# Fitting a minibinder to cobyric acid synthase

The surface this binder covers on cobyric acid synthase combines strands that offer backbone hydrogen bonds with hydrophobic and charged side chains on neighboring loops and helices. The 67-residue minibinder meets it with two strands and two helices. All structures and outcomes here come from computation, not experiment.

Target: MKFRYLGPGETFSACDLIILPGSKSVRADLAWLRAQGWEQAILRHLRYGGKLIGLCGGFQMLGGSIHDPFGLEGEPGNSAGLGLLAIATTLARHKQLRNVTGRLALDEAPVSGYEIHTGVTSGEALERPAVHLDDRIEGALSADGQILGTYLHGLFESAPACNALLRWAGLREPQTPDYHQIRDANIDRLADAVAAHLDLAAIGRILAMDWPRR

Starting binder: MLEIIVSDDDDRGFPIAILDSQALADASSGSPAGELARRIRRSGTATLEEFPLLMRLIELEIDERRR

Each trial alters the best design so far, called the template. Residues belong to the binder unless identified as the target's.

## Trial 1

Do leucine in place of Met1, tyrosine in place of Glu59, leucine in place of Glu64 and valine in place of Arg66 strengthen binding? No, predicted binding gets far weaker. In the template, Met1 lies against target Leu6, Phe12 and Trp38, and Glu59 hydrogen-bonds to target Gly154. The variant cannot be placed reliably, so contacts offer no explanation.

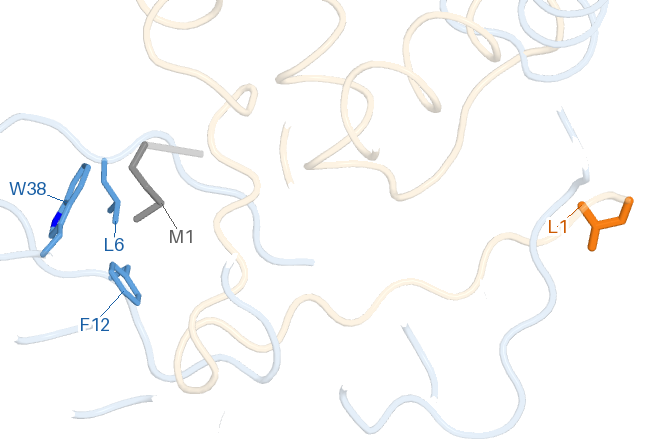
Leucine (orange) in place of Met1 (gray), overlaid on the template's pose, with target Leu6, Phe12 and Trp38 (blue). In every panel, a dashed line is a polar contact in that particular model; a bond that most other predictions lack is treated as absent in the text.

## Trial 2

With tyrosine in place of Phe14 and phenylalanine in place of Glu50, would the binder hold more firmly? No, far less firmly, by prediction. Phe14 nestles against target Ala169 and Leu171, while Glu50 only grazes the target. A hydroxyl may suit that nonpolar patch poorly, but no dependable structure emerges to check.

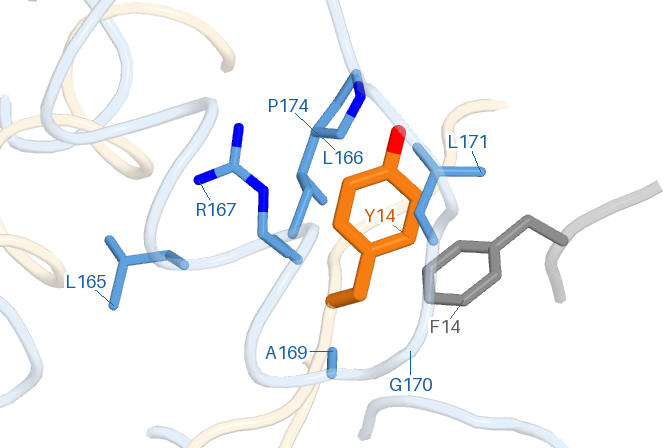
Tyrosine in place of Phe14, overlaid on the template's pose, with target Leu166, Ala169 and Leu171.

## Trial 3

Are isoleucine in place of Met1 and isoleucine in place of Phe51 gain-of-affinity changes? No, computed affinity falls sharply. Phe51 rests on target Ile19 and Phe156, which isoleucine may struggle to reach, though the variant's placement is uncertain.

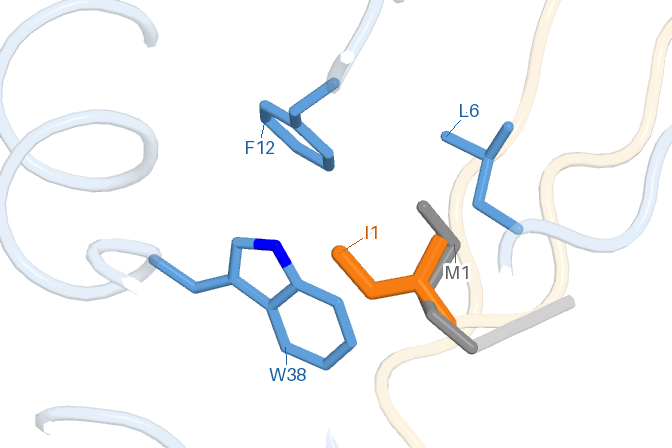
Isoleucine in place of Met1, with target Leu6, Phe12 and Trp38.

## Trial 4

What would you expect from glycine in place of Met1 and arginine in place of Pro15? Expect stronger binding; this becomes the template. Glycine loses methionine's hydrophobic contacts but keeps the backbone bond to target Leu6. Arginine, unlike proline, has a backbone NH, and its added backbone bonds to target Asp16 and Leu17 plausibly explain the gain.

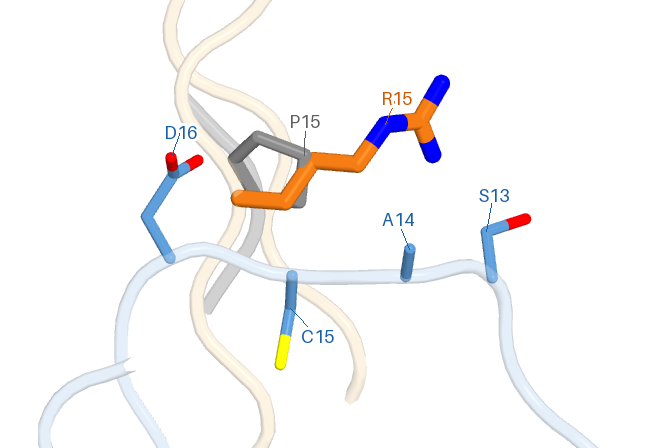
Arginine in place of Pro15, with target Cys15 and Asp16.

## Trial 5

Is the binder worse with methionine in place of Phe14, phenylalanine in place of Ala17, glutamate in place of Thr45 and isoleucine in place of Ala46? Yes, it is predicted to bind worse. Phe17 reaches target Ser13, Cys15 and Ile18, but Glu3 loses its bond to that serine and position 46 leaves target Phe3. The new ring may crowd its neighbors.

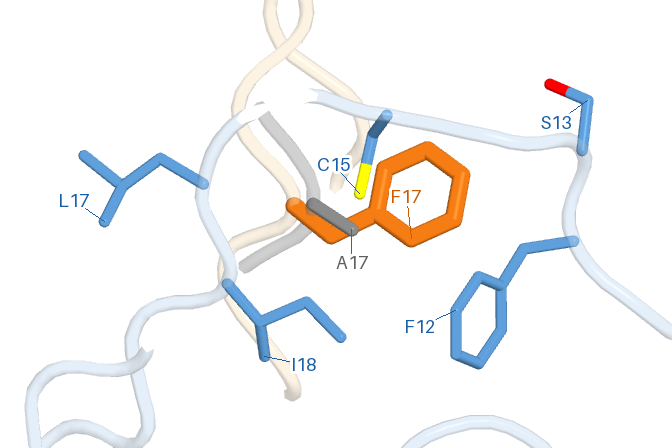
Phenylalanine in place of Ala17, with target Phe12, Ser13, Cys15 and Ile18.

## Trial 6

Do phenylalanine in place of Gly1 and tryptophan in place of Gln22 strengthen binding? No, modelled binding stays about the same. Phe1 recovers methionine's old contacts, while position 22 trades target Trp32 for target Lys24. Bulk at the terminus appears dispensable.

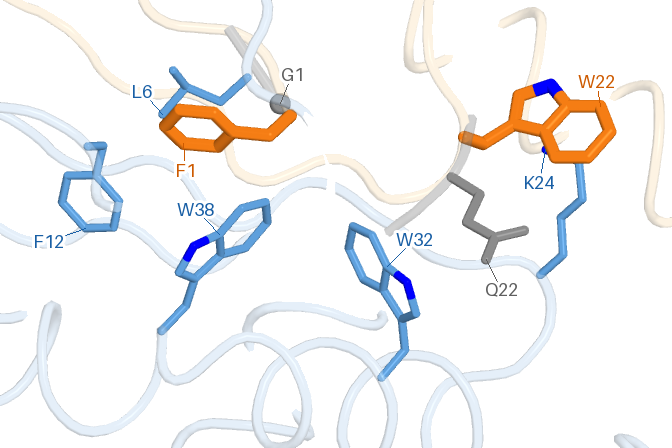
Phenylalanine in place of Gly1 and tryptophan in place of Gln22, with target Phe12, Lys24, Trp32 and Trp38.

## Trial 7

Would leucine in place of Ile4 and isoleucine in place of Ala25 give a firmer hold? No, the predicted hold is much as before. Position 4 swaps target Met1 for target Phe3, apparently an even exchange, and position 25 still just brushes target Tyr5.

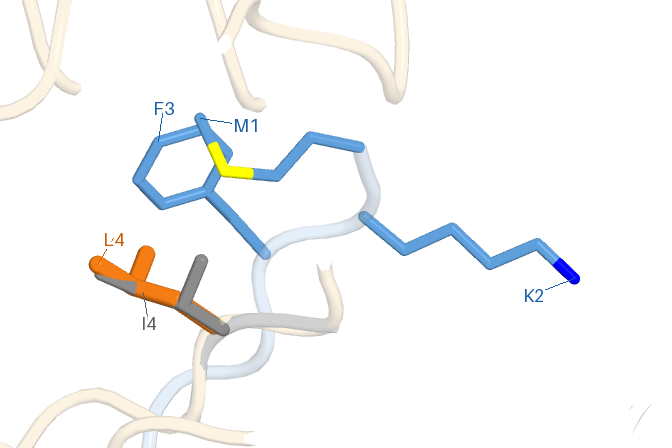
Leucine in place of Ile4, with target Met1, Lys2 and Phe3.

## Trial 8

Do isoleucine in place of Ser7, leucine in place of Ile40, arginine in place of Pro52 and aspartate in place of Ile62 raise affinity? Yes, predicted affinity improves, and all four enter the template. Arg52 hydrogen-bonds to the backbone of target Phe156 and Glu157, Leu40 meets target Phe3, and the binder shifts, bringing its first helix against target Leu207. Ile7 and Asp62 make little contact. Arginine suits exposed carbonyls, but its contribution is not isolated.

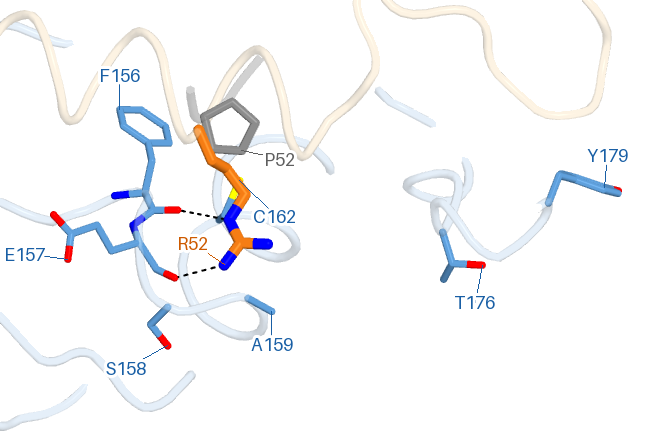
Arginine in place of Pro52, with target Phe156, Glu157, Ala159 and Cys162.

## Trial 9

What should follow from methionine in place of Ser43 and valine in place of Phe51? Expect much weaker binding. The binder shifts and Met43 finds target Arg189, but Val51 loses target Ile19 and Phe156. Valine is probably too short to replace the ring.

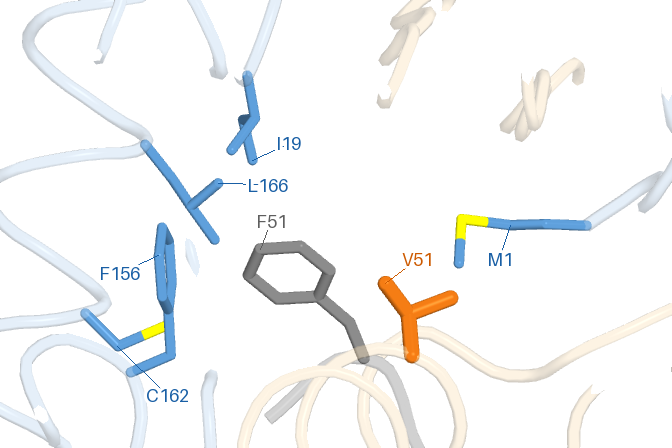
Valine in place of Phe51, with target Ile19 and Phe156.

## Trial 10

Is the binder worse with tryptophan in place of Leu53 and asparagine in place of Arg56? Yes, computed binding is worse. Trp53 leaves target Ile187, Leu190 and Val194 for target Met209 and Trp211. Short, neutral Asn56 loses the salt bridge to target Glu157 and the hydrogen bond to target Tyr114. Either change could be responsible.

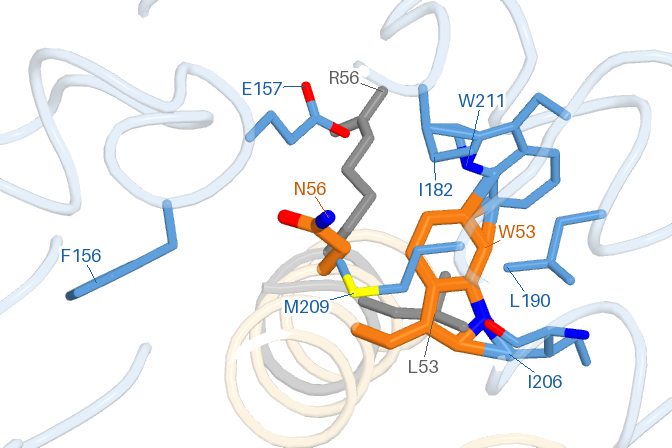
Tryptophan in place of Leu53 and asparagine in place of Arg56, with target Glu157, Leu190 and Trp211.

## Trial 11

Do tyrosine in place of Ile5 and serine in place of Ile7 strengthen binding? No, predicted binding weakens. Tyr5 gains backbone bonds to target Met1 and Lys2, and position 7 remains peripheral. Distant losses, including Arg56's bond to target Tyr114, may outweigh the gain.

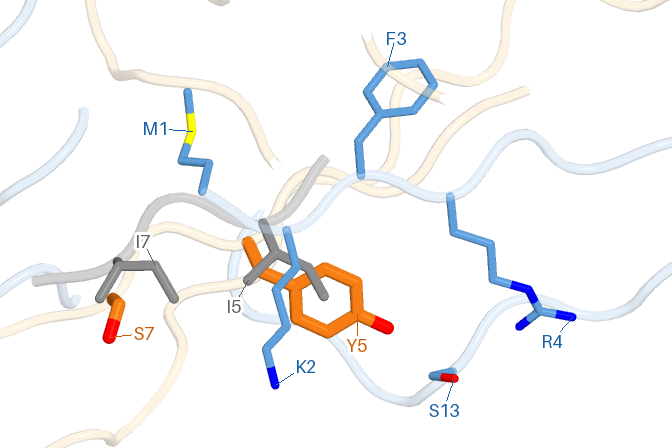
Tyrosine in place of Ile5 and serine in place of Ile7, with target Met1 and Lys2.

## Trial 12

With tyrosine in place of Phe51 and tryptophan in place of Glu64, would the binder hold more firmly? No, the modelled hold is far looser. The binder moves, Tyr51 abandons target Ile19 and Phe156 for target Phe3 and Leu200, and position 64 loses contact. The original hydrophobic site may not tolerate a hydroxyl.

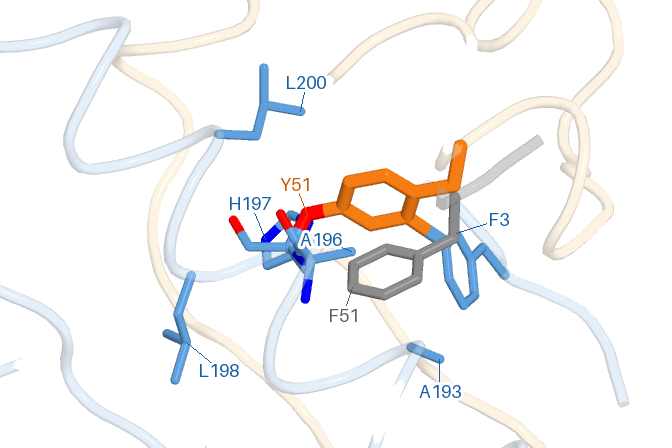
Tyrosine in place of Phe51, with the template overlaid on the new pose beside target Phe3 and Leu200.

## Trial 13

Do methionine in place of Gly1, proline in place of Arg15, isoleucine in place of Leu40 and proline in place of Arg52 raise affinity? No, predicted affinity drops steeply. Met1 regains its hydrophobic contacts, but Ile40 loses target Phe3, and the prolines forfeit bonds to the backbone of target Leu17, Phe156 and Glu157. Those bonds seem more valuable than terminal packing.

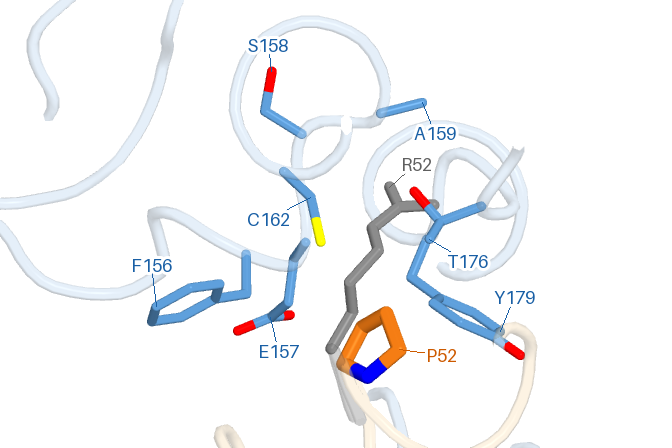
Proline in place of Arg52, with target Phe156, Glu157, Thr176 and Tyr179.

## Trial 14

What would you expect from proline in place of Glu3, tyrosine in place of Arg39, glutamine in place of Arg52 and phenylalanine in place of Arg56? Expect weaker binding. Gln52 keeps a bond to target Phe156, but the shifted binder loses salt bridges to target Arg4 and Glu157 and a hydrogen bond to target Leu207. The new nonpolar contacts apparently cannot compensate.

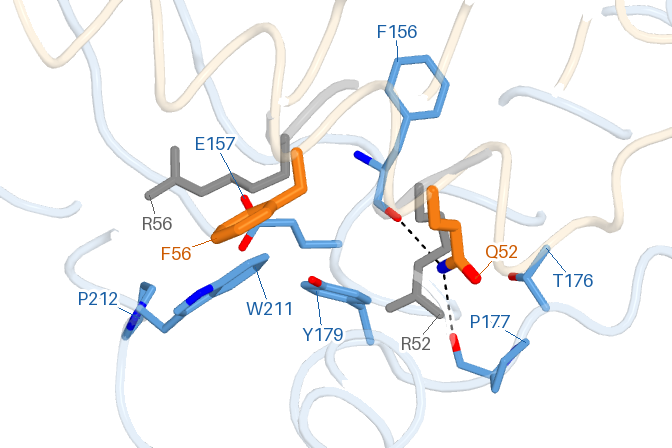
Glutamine in place of Arg52 and phenylalanine in place of Arg56, with target Phe156, Glu157 and Trp211.

## Trial 15

Is the binder worse with aspartate in place of Glu3 and alanine in place of Asp8? Yes, it is predicted to bind far worse. Glu3 engages target Arg4 and Ser13, while Asp8 is marginal; neither replacement keeps a stable contact, and the binder shifts. Aspartate preserves the charge but perhaps lacks the reach.

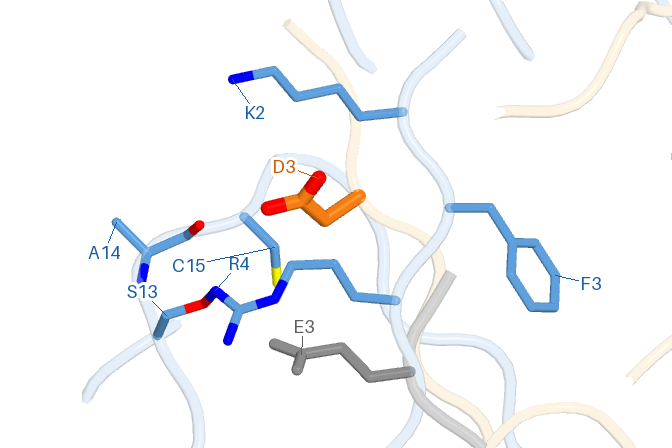
Aspartate in place of Glu3, with the template overlaid on the new pose beside target Arg4 and Ser13.

## Trial 16

Do tryptophan in place of Leu40 and tyrosine in place of Arg66 strengthen binding? No, computed binding weakens. Trp40, possibly too bulky, loses target Phe3. Tyr66 gives up arginine's hydrogen bond to target Ser23 and contact with target His94.

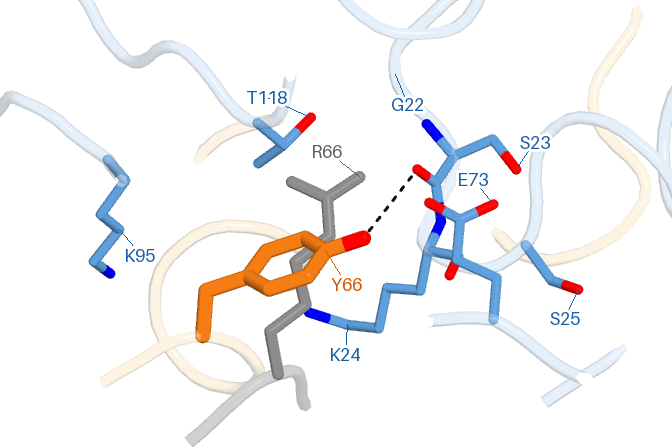
Tyrosine in place of Arg66, with target Ser23, Lys24 and Lys95.

## Trial 17

Would serine in place of Asp10, histidine in place of Arg15, alanine in place of Thr47 and isoleucine in place of Asp62 give a firmer hold? No, the predicted hold loosens. His15 preserves the backbone bonds, position 47 stays clear of the target, and Ile62 settles against target Gly22 and Ser23. Losing Asp10's salt bridge to target Arg172, or the first helix's contacts with target Leu207, may explain the decline.

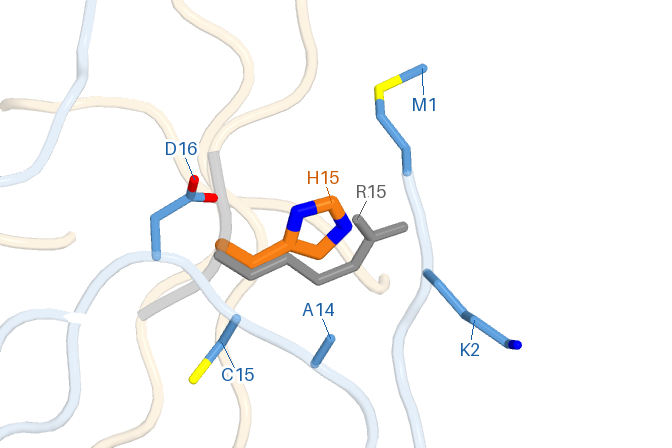
Histidine in place of Arg15, with target Cys15 and Asp16.

## Trial 18

Are glutamine in place of Arg12 and isoleucine in place of Leu19 gain-of-affinity changes? Yes, predicted affinity improves, and both are kept. Arg12 only skims the like-charged target Arg172, whereas neutral Gln12 bonds to the backbone of target Arg172 and Glu173. Ile19, well suited to strands, retains most of leucine's contacts, and Leu2 gains target Trp32 and Leu33. Either change may contribute.

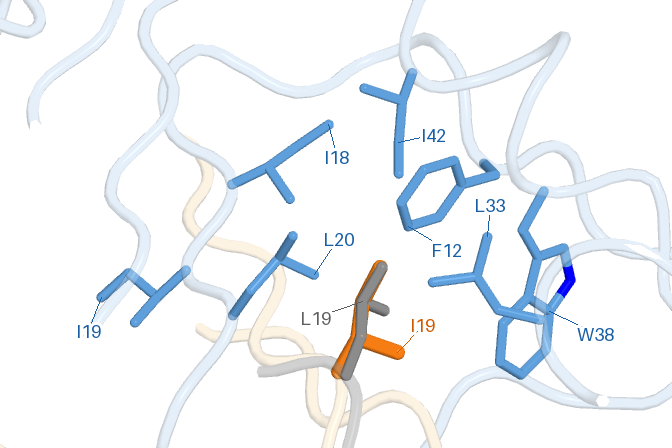
Isoleucine in place of Leu19, with target Phe12, Ile18, Leu20 and Trp38.

## What the target wants

The best design comes from trial 18 and is predicted to bind far better than the start. It carries Gly1, Ile7, Gln12, Arg15, Ile19, Leu40, Arg52 and Asp62.

Final binder: GLEIIVIDDDDQGFRIAIIDSQALADASSGSPAGELARRLRRSGTATLEEFRLLMRLIELEDDERRR

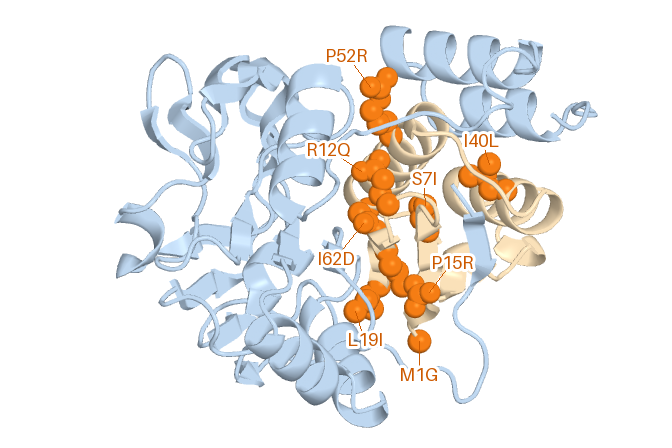
The final complex, with the target pale blue, the binder pale orange and side chains that differ from the start as orange spheres.

The predictions favor a strand at positions 15 to 19 that pairs with the target's backbone, with an available NH at 15 and hydrophobic side chains at 14 and 19. Position 1 needs no bulk: in the final model the first strand has slid along, and Ile4 covers methionine's old patch.

On the helices, they favor phenylalanine at 51 against target Ile19 and Phe156, leucines at 40 and 53, and arginines at 52 and 56. Arg56 pairs with target Glu157, while Arg52 keeps its packing but not its hydrogen bonds in the final model. A neutral polar residue at 12 appears to suit the loop around target Arg172.

The predictions argue against prolines at 15 and 52, shortening Glu3, tryptophan at 40 or 53, and especially replacing Phe51, where every variant fares far worse. Because changes always come in groups, each preference remains an inference.